# Covering a Two-Tryptophan Surface on a Replication Protein

## The surface to be covered

Look first at the target: a rolling circle replication-associated protein from Sphingomonadaceae, or perhaps one domain of it. The binder covers a largely greasy face, formed by a helix near the start of the chain and the stretch that ends it.

The target sequence: MGYSRDSALQHSLRQWFKLADWQHPFAVTLTLRQSVTVNDGHLAAQVWLTETLASQNLRHFLNRLNRSIYGKASARFGKGVSCIPVLEGGGSKRLHYHAVIDCPRTDIAQEFPVLIAEHWRSTQWGYWQIDCQPDPDQNWINYITKYRDKPEYSDAIDWVNLRLP

The starting binder, a minibinder of 69 residues: DPDVVEHTVTRDGREVEVRIDPDEQGEALAQFLINYFGDPDVDLNDLTPEEEAALVALINELIEIQKAR

Co-folded model of the target and the binder:
Amino acid sequence: MGYSRDSALQHSLRQWFKLADWQHPFAVTLTLRQSVTVNDGHLAAQVWLTETLASQNLRHFLNRLNRSIYGKASARFGKGVSCIPVLEGGGSKRLHYHAVIDCPRTDIAQEFPVLIAEHWRSTQWGYWQIDCQPDPDQNWINYITKYRDKPEYSDAIDWVNLRLP
Amino acid sequence: DPDVVEHTVTRDGREVEVRIDPDEQGEALAQFLINYFGDPDVDLNDLTPEEEAALVALINELIEIQKAR
Repeated sequence: MGYSRDSALQHSLRQWFKLADWQHPFAVTLTLRQSVTVNDGHLAAQVWLTETLASQNLRHFLNRLNRSIYGKASARFGKGVSCIPVLEGGGSKRLHYHAVIDCPRTDIAQEFPVLIAEHWRSTQWGYWQIDCQPDPDQNWINYITKYRDKPEYSDAIDWVNLRLP
Repeated sequence: DPDVVEHTVTRDGREVEVRIDPDEQGEALAQFLINYFGDPDVDLNDLTPEEEAALVALINELIEIQKAR
């Protein structure tokens, strides 16, 4: 008997995400630095990425992206960019985000991948490898919300950074 | 705020309330995880049936809010 990790909860979450009124969604993969060097009065020490630091870094990224978009375009949408962020990795795999990020303006949709890359790479933990593809289908939402199919691999929706249109 | 939705579930005879701003649904869910479980980092794969039902009930409320928008 095959054991599926699909649950009533996972089904409800996917339904909720798919009902959102996405304008110009992008399928996004954001990679993270795994360590940084800190000097606090001792020899230099490495600080290793944690899930908490990754989530804080995503918040900084979204704040930068929001200032770039809404500070220039006025408050046409009145809100920050919409995002479903899923933090993945662990065990032998590096932590990274898979996300849907919605571009709120048609006039910048072609530039949106560049905006994402520039602002992500400017954060302390953001790494240079980024993938950003327009117009994901429903399978992308299923893919990024696929929970715990691999015992040594974790994924977690980053709820505090979640925003639906 | 006239747009805020109040959602209530019961755990062990106690009411757990979350106020849902339709524009900040992720924050509402995060706050629910804290109020209901005491920790936002709950393992959603290891819920009891009562815990899963409570979270599904919240998600269903969020679905209805989204449909009304």

On the target's helix, L9, L13, W16 and L19 offer oily surface, with S12 among them. W159 adds a second broad aromatic face, Y147 sits to one side, and R163 brings positive charge near the chain's end. The binder lays two helices here, with a loop between them that carries L44 and N45. Every structure and every verdict on binding below is the output of a calculation; nothing has been measured.

## The end of helix 2 and the loop

Start near the end of binder helix 2. Q66 lies against target L19 and A20, and its side chain hydrogen-bonds to the backbone of P165. Would Q66→M tighten or loosen the grip on the target?

Loosen it, by prediction. M66 gains contact with W16 and L164 and keeps L19 and A20, but the hydrogen bond to P165 is gone. Methionine is greasy and cannot replace that polar link, which may be the cost. The starting design remains the current lead.

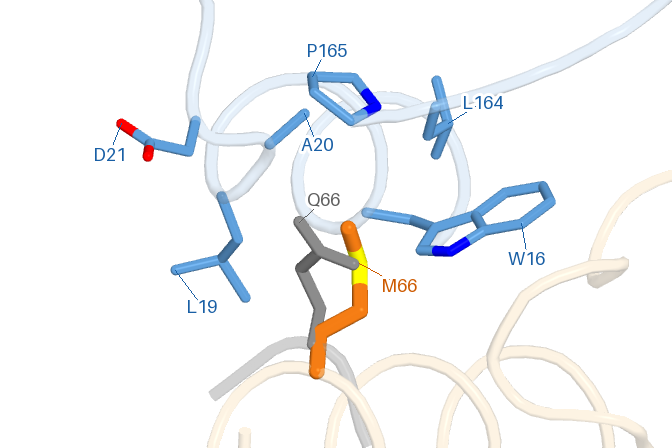
Q66→M in close-up, old side chain gray, new one orange, with target residues W16, L19, A20, D21, L164 and P165 in blue. Here and below, any dashes link polar atoms that lie close in one sampled model; the text goes by what most predictions agree on, which may be fewer bonds.

The next round changes three residues: E27→L, L44→V and L62→M. In the current lead, E27 only grazes W159 and V160, L44 rests on L9 and W159, and L62 covers W16. Up, down or flat: how does the triple variant affect binding?

Down, the model says. V44 keeps W159 but loses L9, while the other two new residues touch what their predecessors touched. The whole pose moves too, and L33 loses W159. Valine's shorter side chain may explain the lost L9 contact, but no single mutation can be blamed. The lead is unchanged.

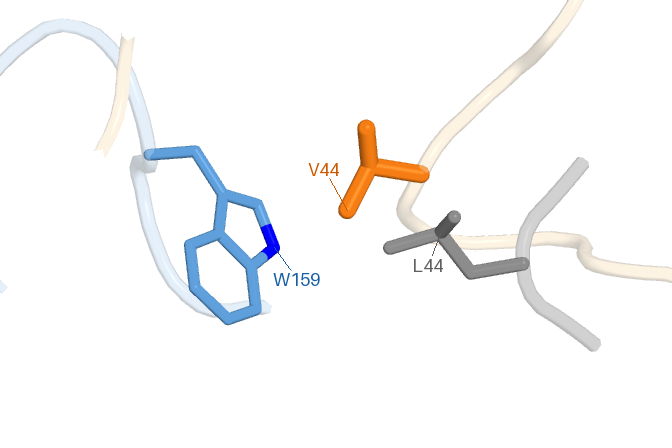
L44→V in close-up, with the old binder laid onto the new pose and target residue W159 shown.

Now pair A30→R, on helix 1, with L44→F, in the loop. A30 sits against W159; L44 touches L9 and W159. Would the pair help or hurt the interaction with the target?

Help, according to the prediction. F44 reaches L9, L13, Y147 and W159, a wider spread that suits a large aromatic ring. R30 merely skims W159 and V160, and E24 gives up its salt bridge with R163. The two mutations arrive together, so the credit stays shared. Both carry forward in a new current lead.

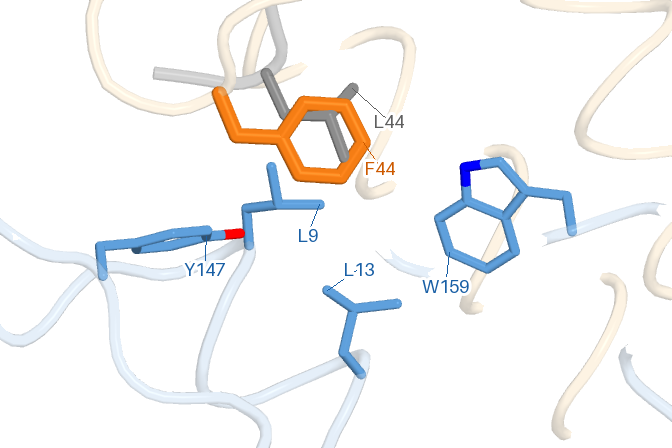
L44→F in close-up, with target residues L9, L13, Y147 and W159.

Back to position 66, where Q66 still hydrogen-bonds to the backbone of P165. Does the Q66→R variant bind the target less well than the current lead?

Yes, less well, in the computed ranking. This is puzzling, because R66 keeps the bond to P165 and adds contact with L19 and A20. Elsewhere, E52 loses hydrogen bonds to the backbone of A8 and L9, though N60 gains one to S12. The contacts don't settle the matter. Q66 stays.

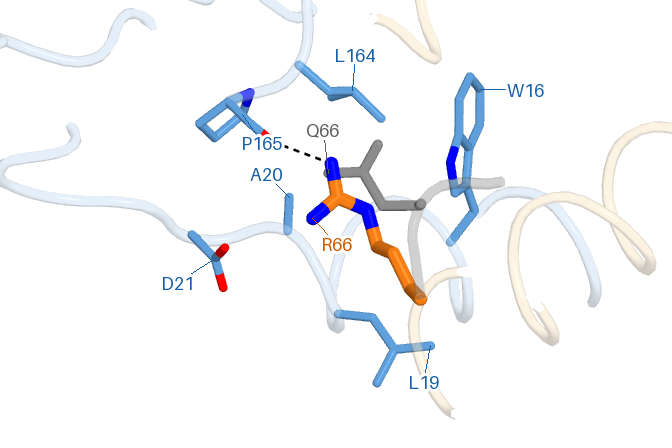
Q66→R in close-up, with target residues W16, L19, A20, D21, L164 and P165.

## Helix 1 against the two tryptophans

L29 on helix 1 touches both W16 and W159. True or false: L29→I strengthens binding to the target?

False; binding is predicted to get weaker. I29 still meets both tryptophans, but the pose shifts around it: Q25 loses its contact and hydrogen bond with W16, and F44 loses L9. The same atoms in a different branching may favor a different fit. The lead keeps L29.

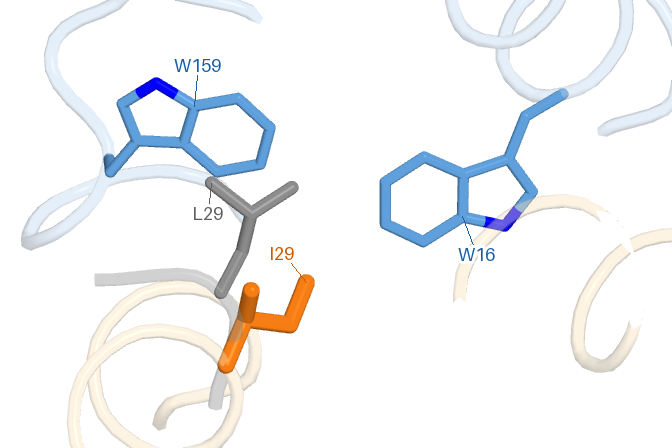
L29→I in close-up, with target residues W16 and W159.

Suppose L29→I and Q66→R are made together. L29 covers W16 and W159, and Q66 holds the backbone of P165. I would appreciate your view: does the combination make the binder stick better?

No, the prediction is that it makes binding worse. I29 keeps both tryptophans and R66 keeps P165, yet the pose shifts again, and again Q25 loses its hydrogen bond to W16 and F44 loses L9. Those repeated losses may matter, but the pair can't be untangled. Neither mutation is kept.

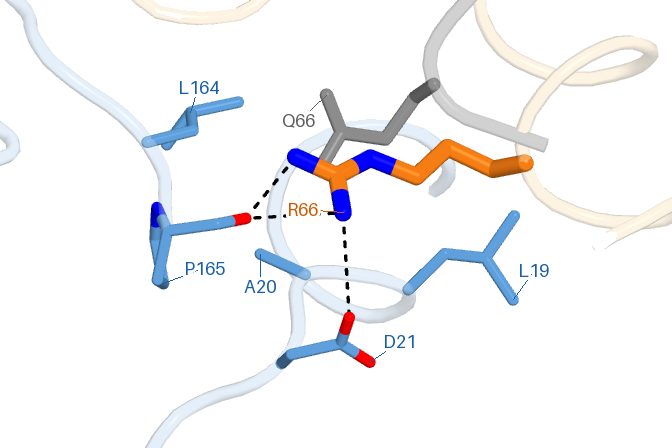
Q66→R, from the variant that also carries L29→I, with target residues L19, A20, D21, L164 and P165.

Next come E17→T, F44→L and Q66→R. E17 sits on a strand with no steady target contact, F44 spans L9, L13, Y147 and W159, and Q66 bonds to the backbone of P165. Do the three tighten or loosen the grip?

They tighten it, the model predicts. L44 gives up L13 but keeps the other three. R66 touches L19 and A20, holds P165 and forms a salt bridge with D21, as opposite charges can. R30 now hydrogen-bonds to the backbone of W159 and L162. Any of these may contribute, and the round doesn't separate them. All three mutations join the current lead.

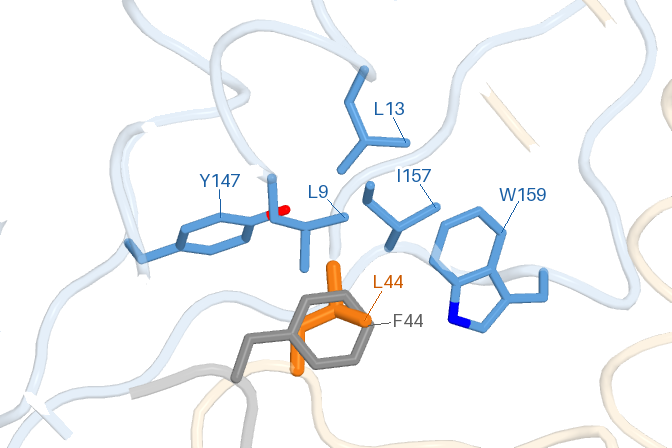
F44→L in close-up, with target residues L9, L13, Y147, I157 and W159.

## The middle of helix 2

L55 rests on L9, and I59 nestles among S12, L13 and W16. Both change shape in the next round: L55→I and I59→V. Does predicted binding go up, down or stay flat?

Down, and by a large margin. Oddly, both new residues keep their predecessors' contacts. What disappears is R30's pair of hydrogen bonds to the backbone of W159 and L162. Valine is smaller than isoleucine and may fill the site less well, but that is only a guess. The lead stands.

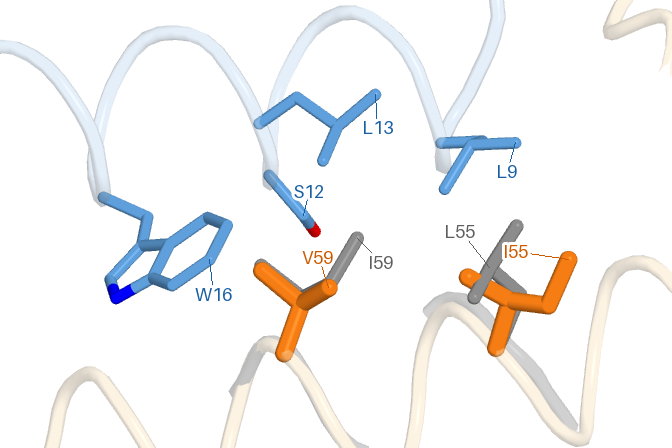
L55→I and I59→V in close-up, with target residues L9, S12, L13 and W16.

Consider T10→R, L33→Q and K67→E. T10 has no steady target contact, L33 covers W159, and K67 lies along L19. Would this set help or hurt?

Hurt, and badly, by prediction. Q33 only brushes W159, E67 loses L19, and R10 remains away from the target. R30's two backbone bonds vanish as well. A polar glutamine is a poor match for an aromatic face, which may be part of the cost. None of the three is retained.

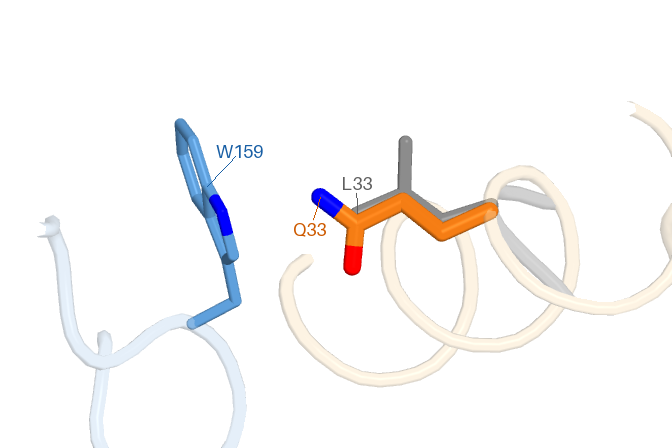
L33→Q in close-up, with the old binder laid onto the new pose and target residue W159 shown.

Now E52→Q and I63→F. E52 rests on L9, while I63 is surrounded by S12, Q15, W16 and L19. Does this variant bind less well than the current lead?

Yes, far less well, the calculation suggests. Q52 still meets L9, but F63 keeps only Q15 and W16. The bulkier, flat ring may fit poorly where isoleucine touched four residues. The mutations came as a pair, so E52→Q isn't cleared. The lead keeps E52 and I63.

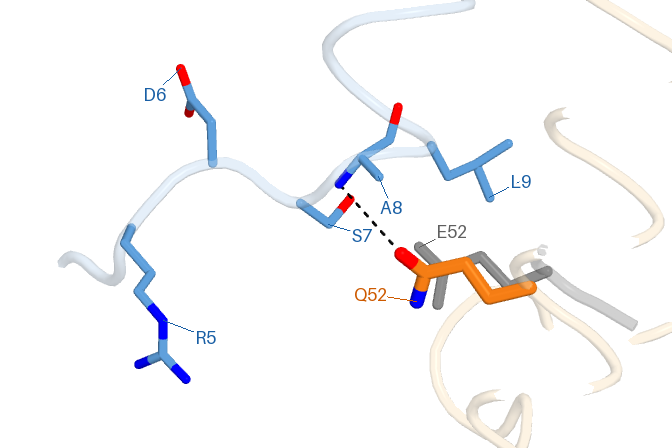
E52→Q in close-up, with target residues R5, D6, S7, A8 and L9.

L58 is also on helix 2, but it makes no steady contact with the target. True or false: L58→F strengthens binding?

True, binding is predicted to improve. Yet F58 doesn't touch the target either, and no other contact changes. The interface offers no explanation, and we should leave it there. F58 enters the current lead.

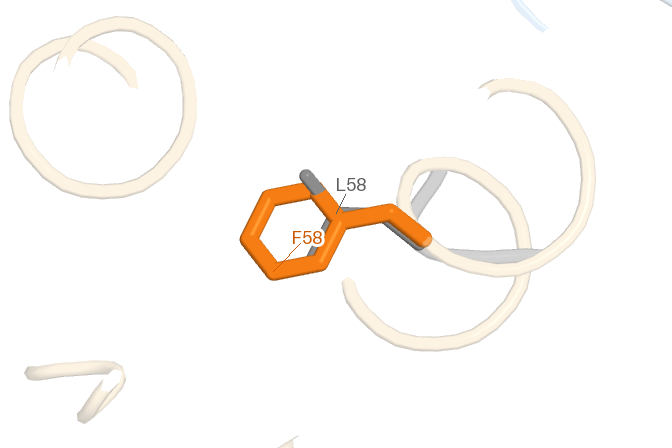
L58→F in close-up, with no target residue near enough to be drawn.

What if two side chains are removed, through N60→G and R66→G? N60 hydrogen-bonds to S12; R66 touches L19 and A20 and bonds to the backbone of P165. In your view, does the variant stick better?

No, binding is expected to be worse. Neither glycine has a steady target contact, and glycine has no side chain with which to replace the lost bonds. R30 also loses W159. The damage can't be divided between the two positions, and the lead keeps N60 and R66.

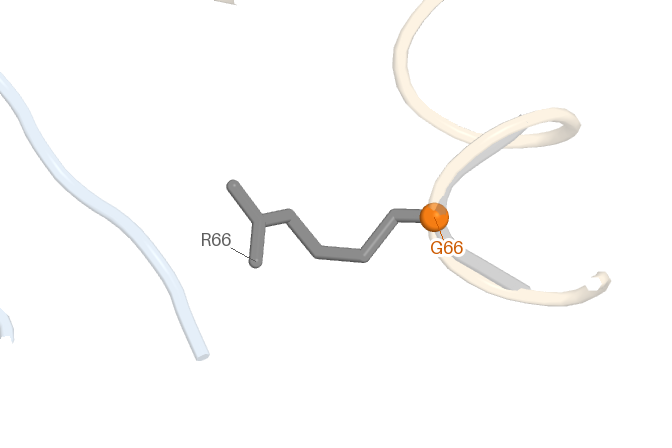
R66→G in close-up, with the old binder laid onto the new pose and no target residue near enough to be drawn.

## Both helices at once

This round combines L29→V, R30→M and V56→F. L29 touches W16 and W159; R30 covers W159 and V160 and bonds to the backbone of W159 and L162; V56 sits on A8 and L9. Tighter or looser?

Much looser, in the model's estimate. V29 and M30 keep the packing, but M30 cannot make R30's hydrogen bonds. F56 trades L9 for S12, and L44 loses both L9 and W159. The missing polar bonds are a plausible part of the cost. The lead is unchanged.

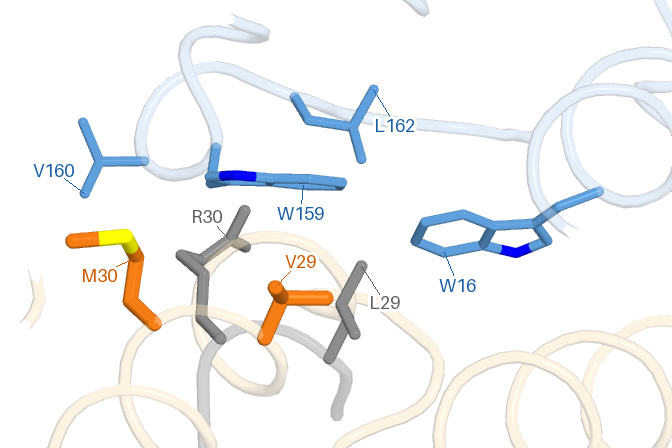
L29→V and R30→M in close-up, with target residues W16, W159, V160 and L162.

Take Q25→N, P40→R and I59→K. Q25 covers W16 and hydrogen-bonds to it, P40 touches V160, and I59 meets S12, L13 and W16. Up, down or flat?

Far down, by prediction. The model can't place this variant reliably, so there are no new contacts to trust. A charged lysine is an unlikely guest in the greasy site that I59 fills, but the other two mutations may share the blame. All three original residues stay.

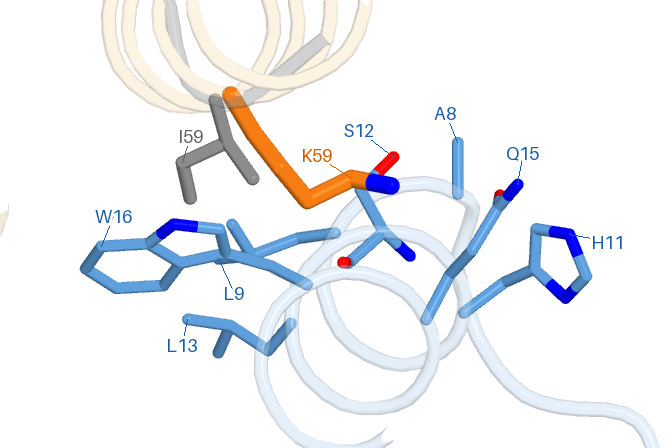
I59→K in close-up, with the variant laid onto the earlier design's pose and target residues A8, L9, H11, S12, L13, Q15 and W16 shown.

Try N45→E with I63→N. N45 leans on Y147, and I63 touches S12, Q15 and W16. Help or hurt?

Hurt, the prediction says. N63 gains hydrogen bonds to the backbone of S12 and W16, and E45 only grazes Y147 and R148. Meanwhile R30 loses W159 and V160. Polar asparagine may be a weaker partner for this oily surface despite its new bonds. The lead holds.

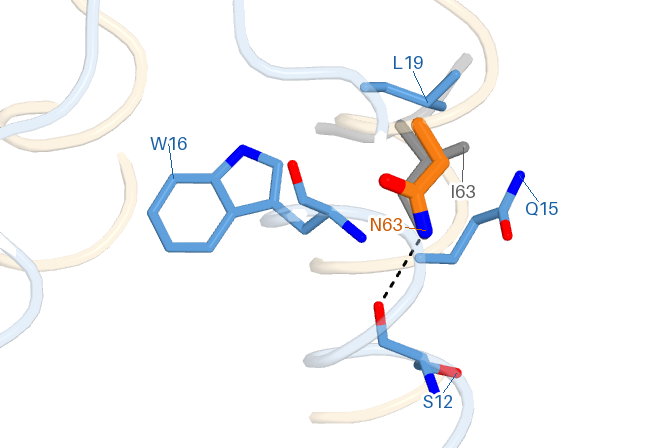
I63→N in close-up, with target residues S12, Q15, W16 and L19.

Next, V42→A and K67→E. V42 barely reaches W159; K67 lies along L19. Does the variant bind less well than the current lead?

Yes, far less well, by the model's reckoning. A42 loses its slight touch, while E67 still meets L19. Q25 loses its packing on W16, and R30 loses W159. Reversing the charge at 67 may be unfavorable, but V42→A changes alongside it. Neither is adopted.

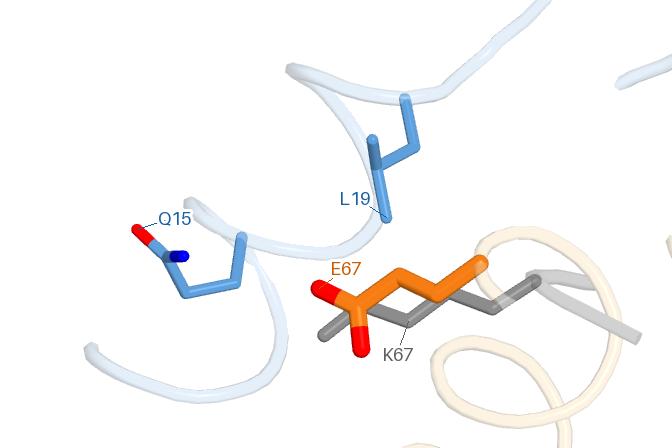
K67→E in close-up, with target residues Q15 and L19.

Three more: H7→F, R30→F and R66→Q. H7 has no steady contact. R30 holds the backbone of W159 and L162 and packs on W159 and V160, while R66 covers L19 and A20 and bonds to the backbone of P165. True or false: the set strengthens binding?

False; binding is predicted to become much weaker. F30 retains only V160, and its side chain cannot form hydrogen bonds. Q66 now bonds to the backbone of L19 instead of P165, and F7 remains out of contact. The loss of R30's bonds is a reasonable suspect, not a proven one. The lead stays put.

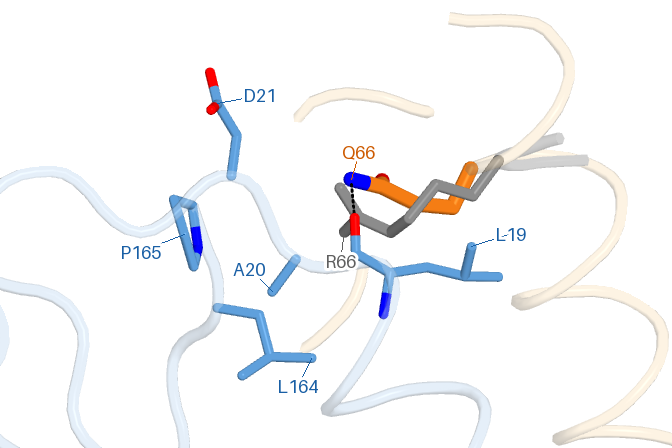
R66→Q in close-up, with target residues L19, A20, D21, L164 and P165.

## The start of helix 1 and its neighbors

Finally for helix 1's opening turn, G26→D joins L29→I. G26 barely meets W16 and L162, and L29 covers both tryptophans. Does the pair make the binder stick better?

Yes, predicted binding improves. D26 now touches L162 and R163 and hydrogen-bonds to the backbone of L164, while I29 keeps W16 and W159. A negative side chain beside positive R163 is a sensible match. L29→I alone looked worse in an earlier lead, which hints at D26 without proving its role. Both mutations enter the current lead.

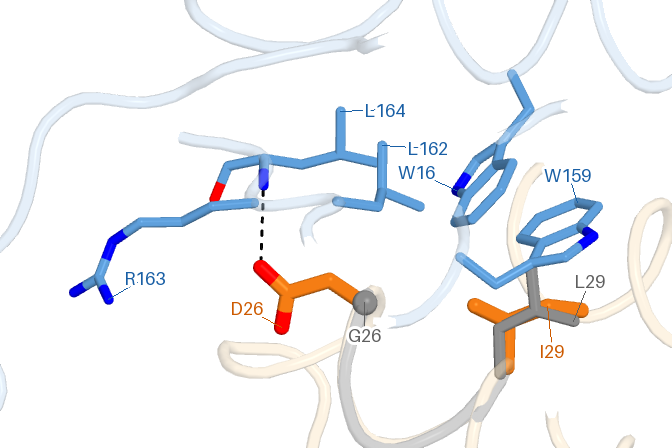
G26→D and L29→I in close-up, with target residues W16, W159, L162, R163 and L164.

Can more bulk reach W159? Make L33→W and V42→M. L33 packs against W159, and V42 barely touches it. Tighter or looser?

Looser, by prediction. M42 does settle on W159, but W33 loses steady contact with the target, and P40 loses V160. Tryptophan may simply be too large for the place leucine occupies. The lead keeps L33 and V42.

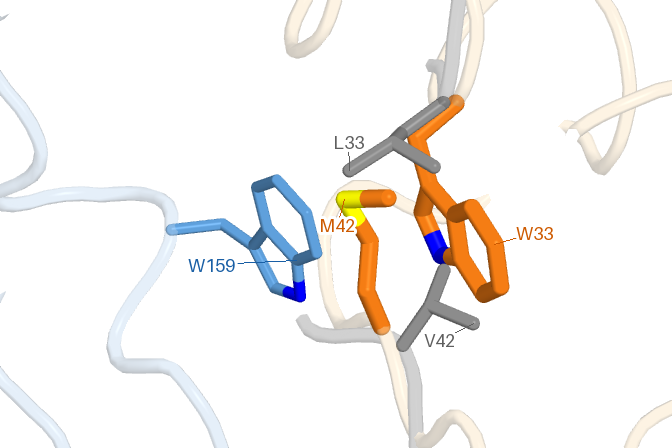
L33→W and V42→M in close-up, with target residue W159.

That was the last round, so the current lead is the overall best, predicted to bind far better than the start. It carries E17→T, G26→D, L29→I, A30→R, L58→F and Q66→R, with leucine back at 44.

The final binder: DPDVVEHTVTRDGREVTVRIDPDEQDEAIRQFLINYFGDPDVDLNDLTPEEEAALVAFINELIEIRKAR

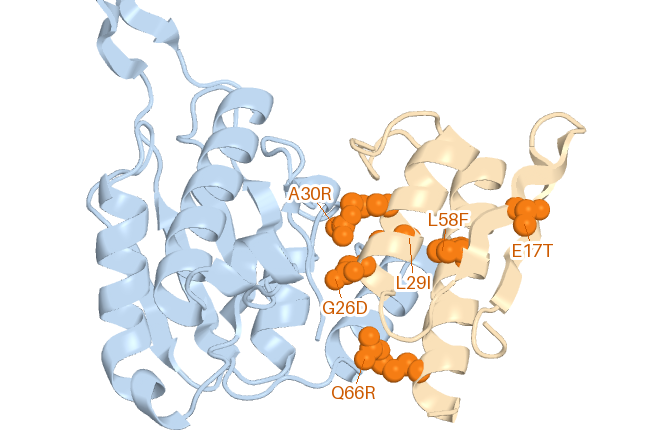
The whole final complex, target pale blue and binder pale orange, with side chains that differ from the start as orange spheres.

## What this target wants from a binder

The predictions favor a greasy core on helix 2: L55, V56, I59, L62 and I63 over A8, L9, L13 and W16. Variants at these positions all rank worse, though always in company, so keep the side chains medium-sized and oily. On helix 1, L33 suits W159 better than glutamine or tryptophan appears to, with the same caution.

Around that core, the predictions favor well-placed polar groups. Arginine at 30 can hold the backbone of W159 and L162; the methionine and phenylalanine variants rank far worse, again in groups. Aspartate at 26 suits the stretch near R163. Position 66 wants a long polar side chain that reaches P165, but arginine there ranks better only alongside other mutations.

Context matters at 29 and 44 too: isoleucine at 29 looks poor in one lead and appears in a better one, and both leucine and phenylalanine serve at 44. Avoid glutamate at 67, which appears in two far weaker variants, though never alone. And leave room for surprise: F58 seems to help without touching the target at all.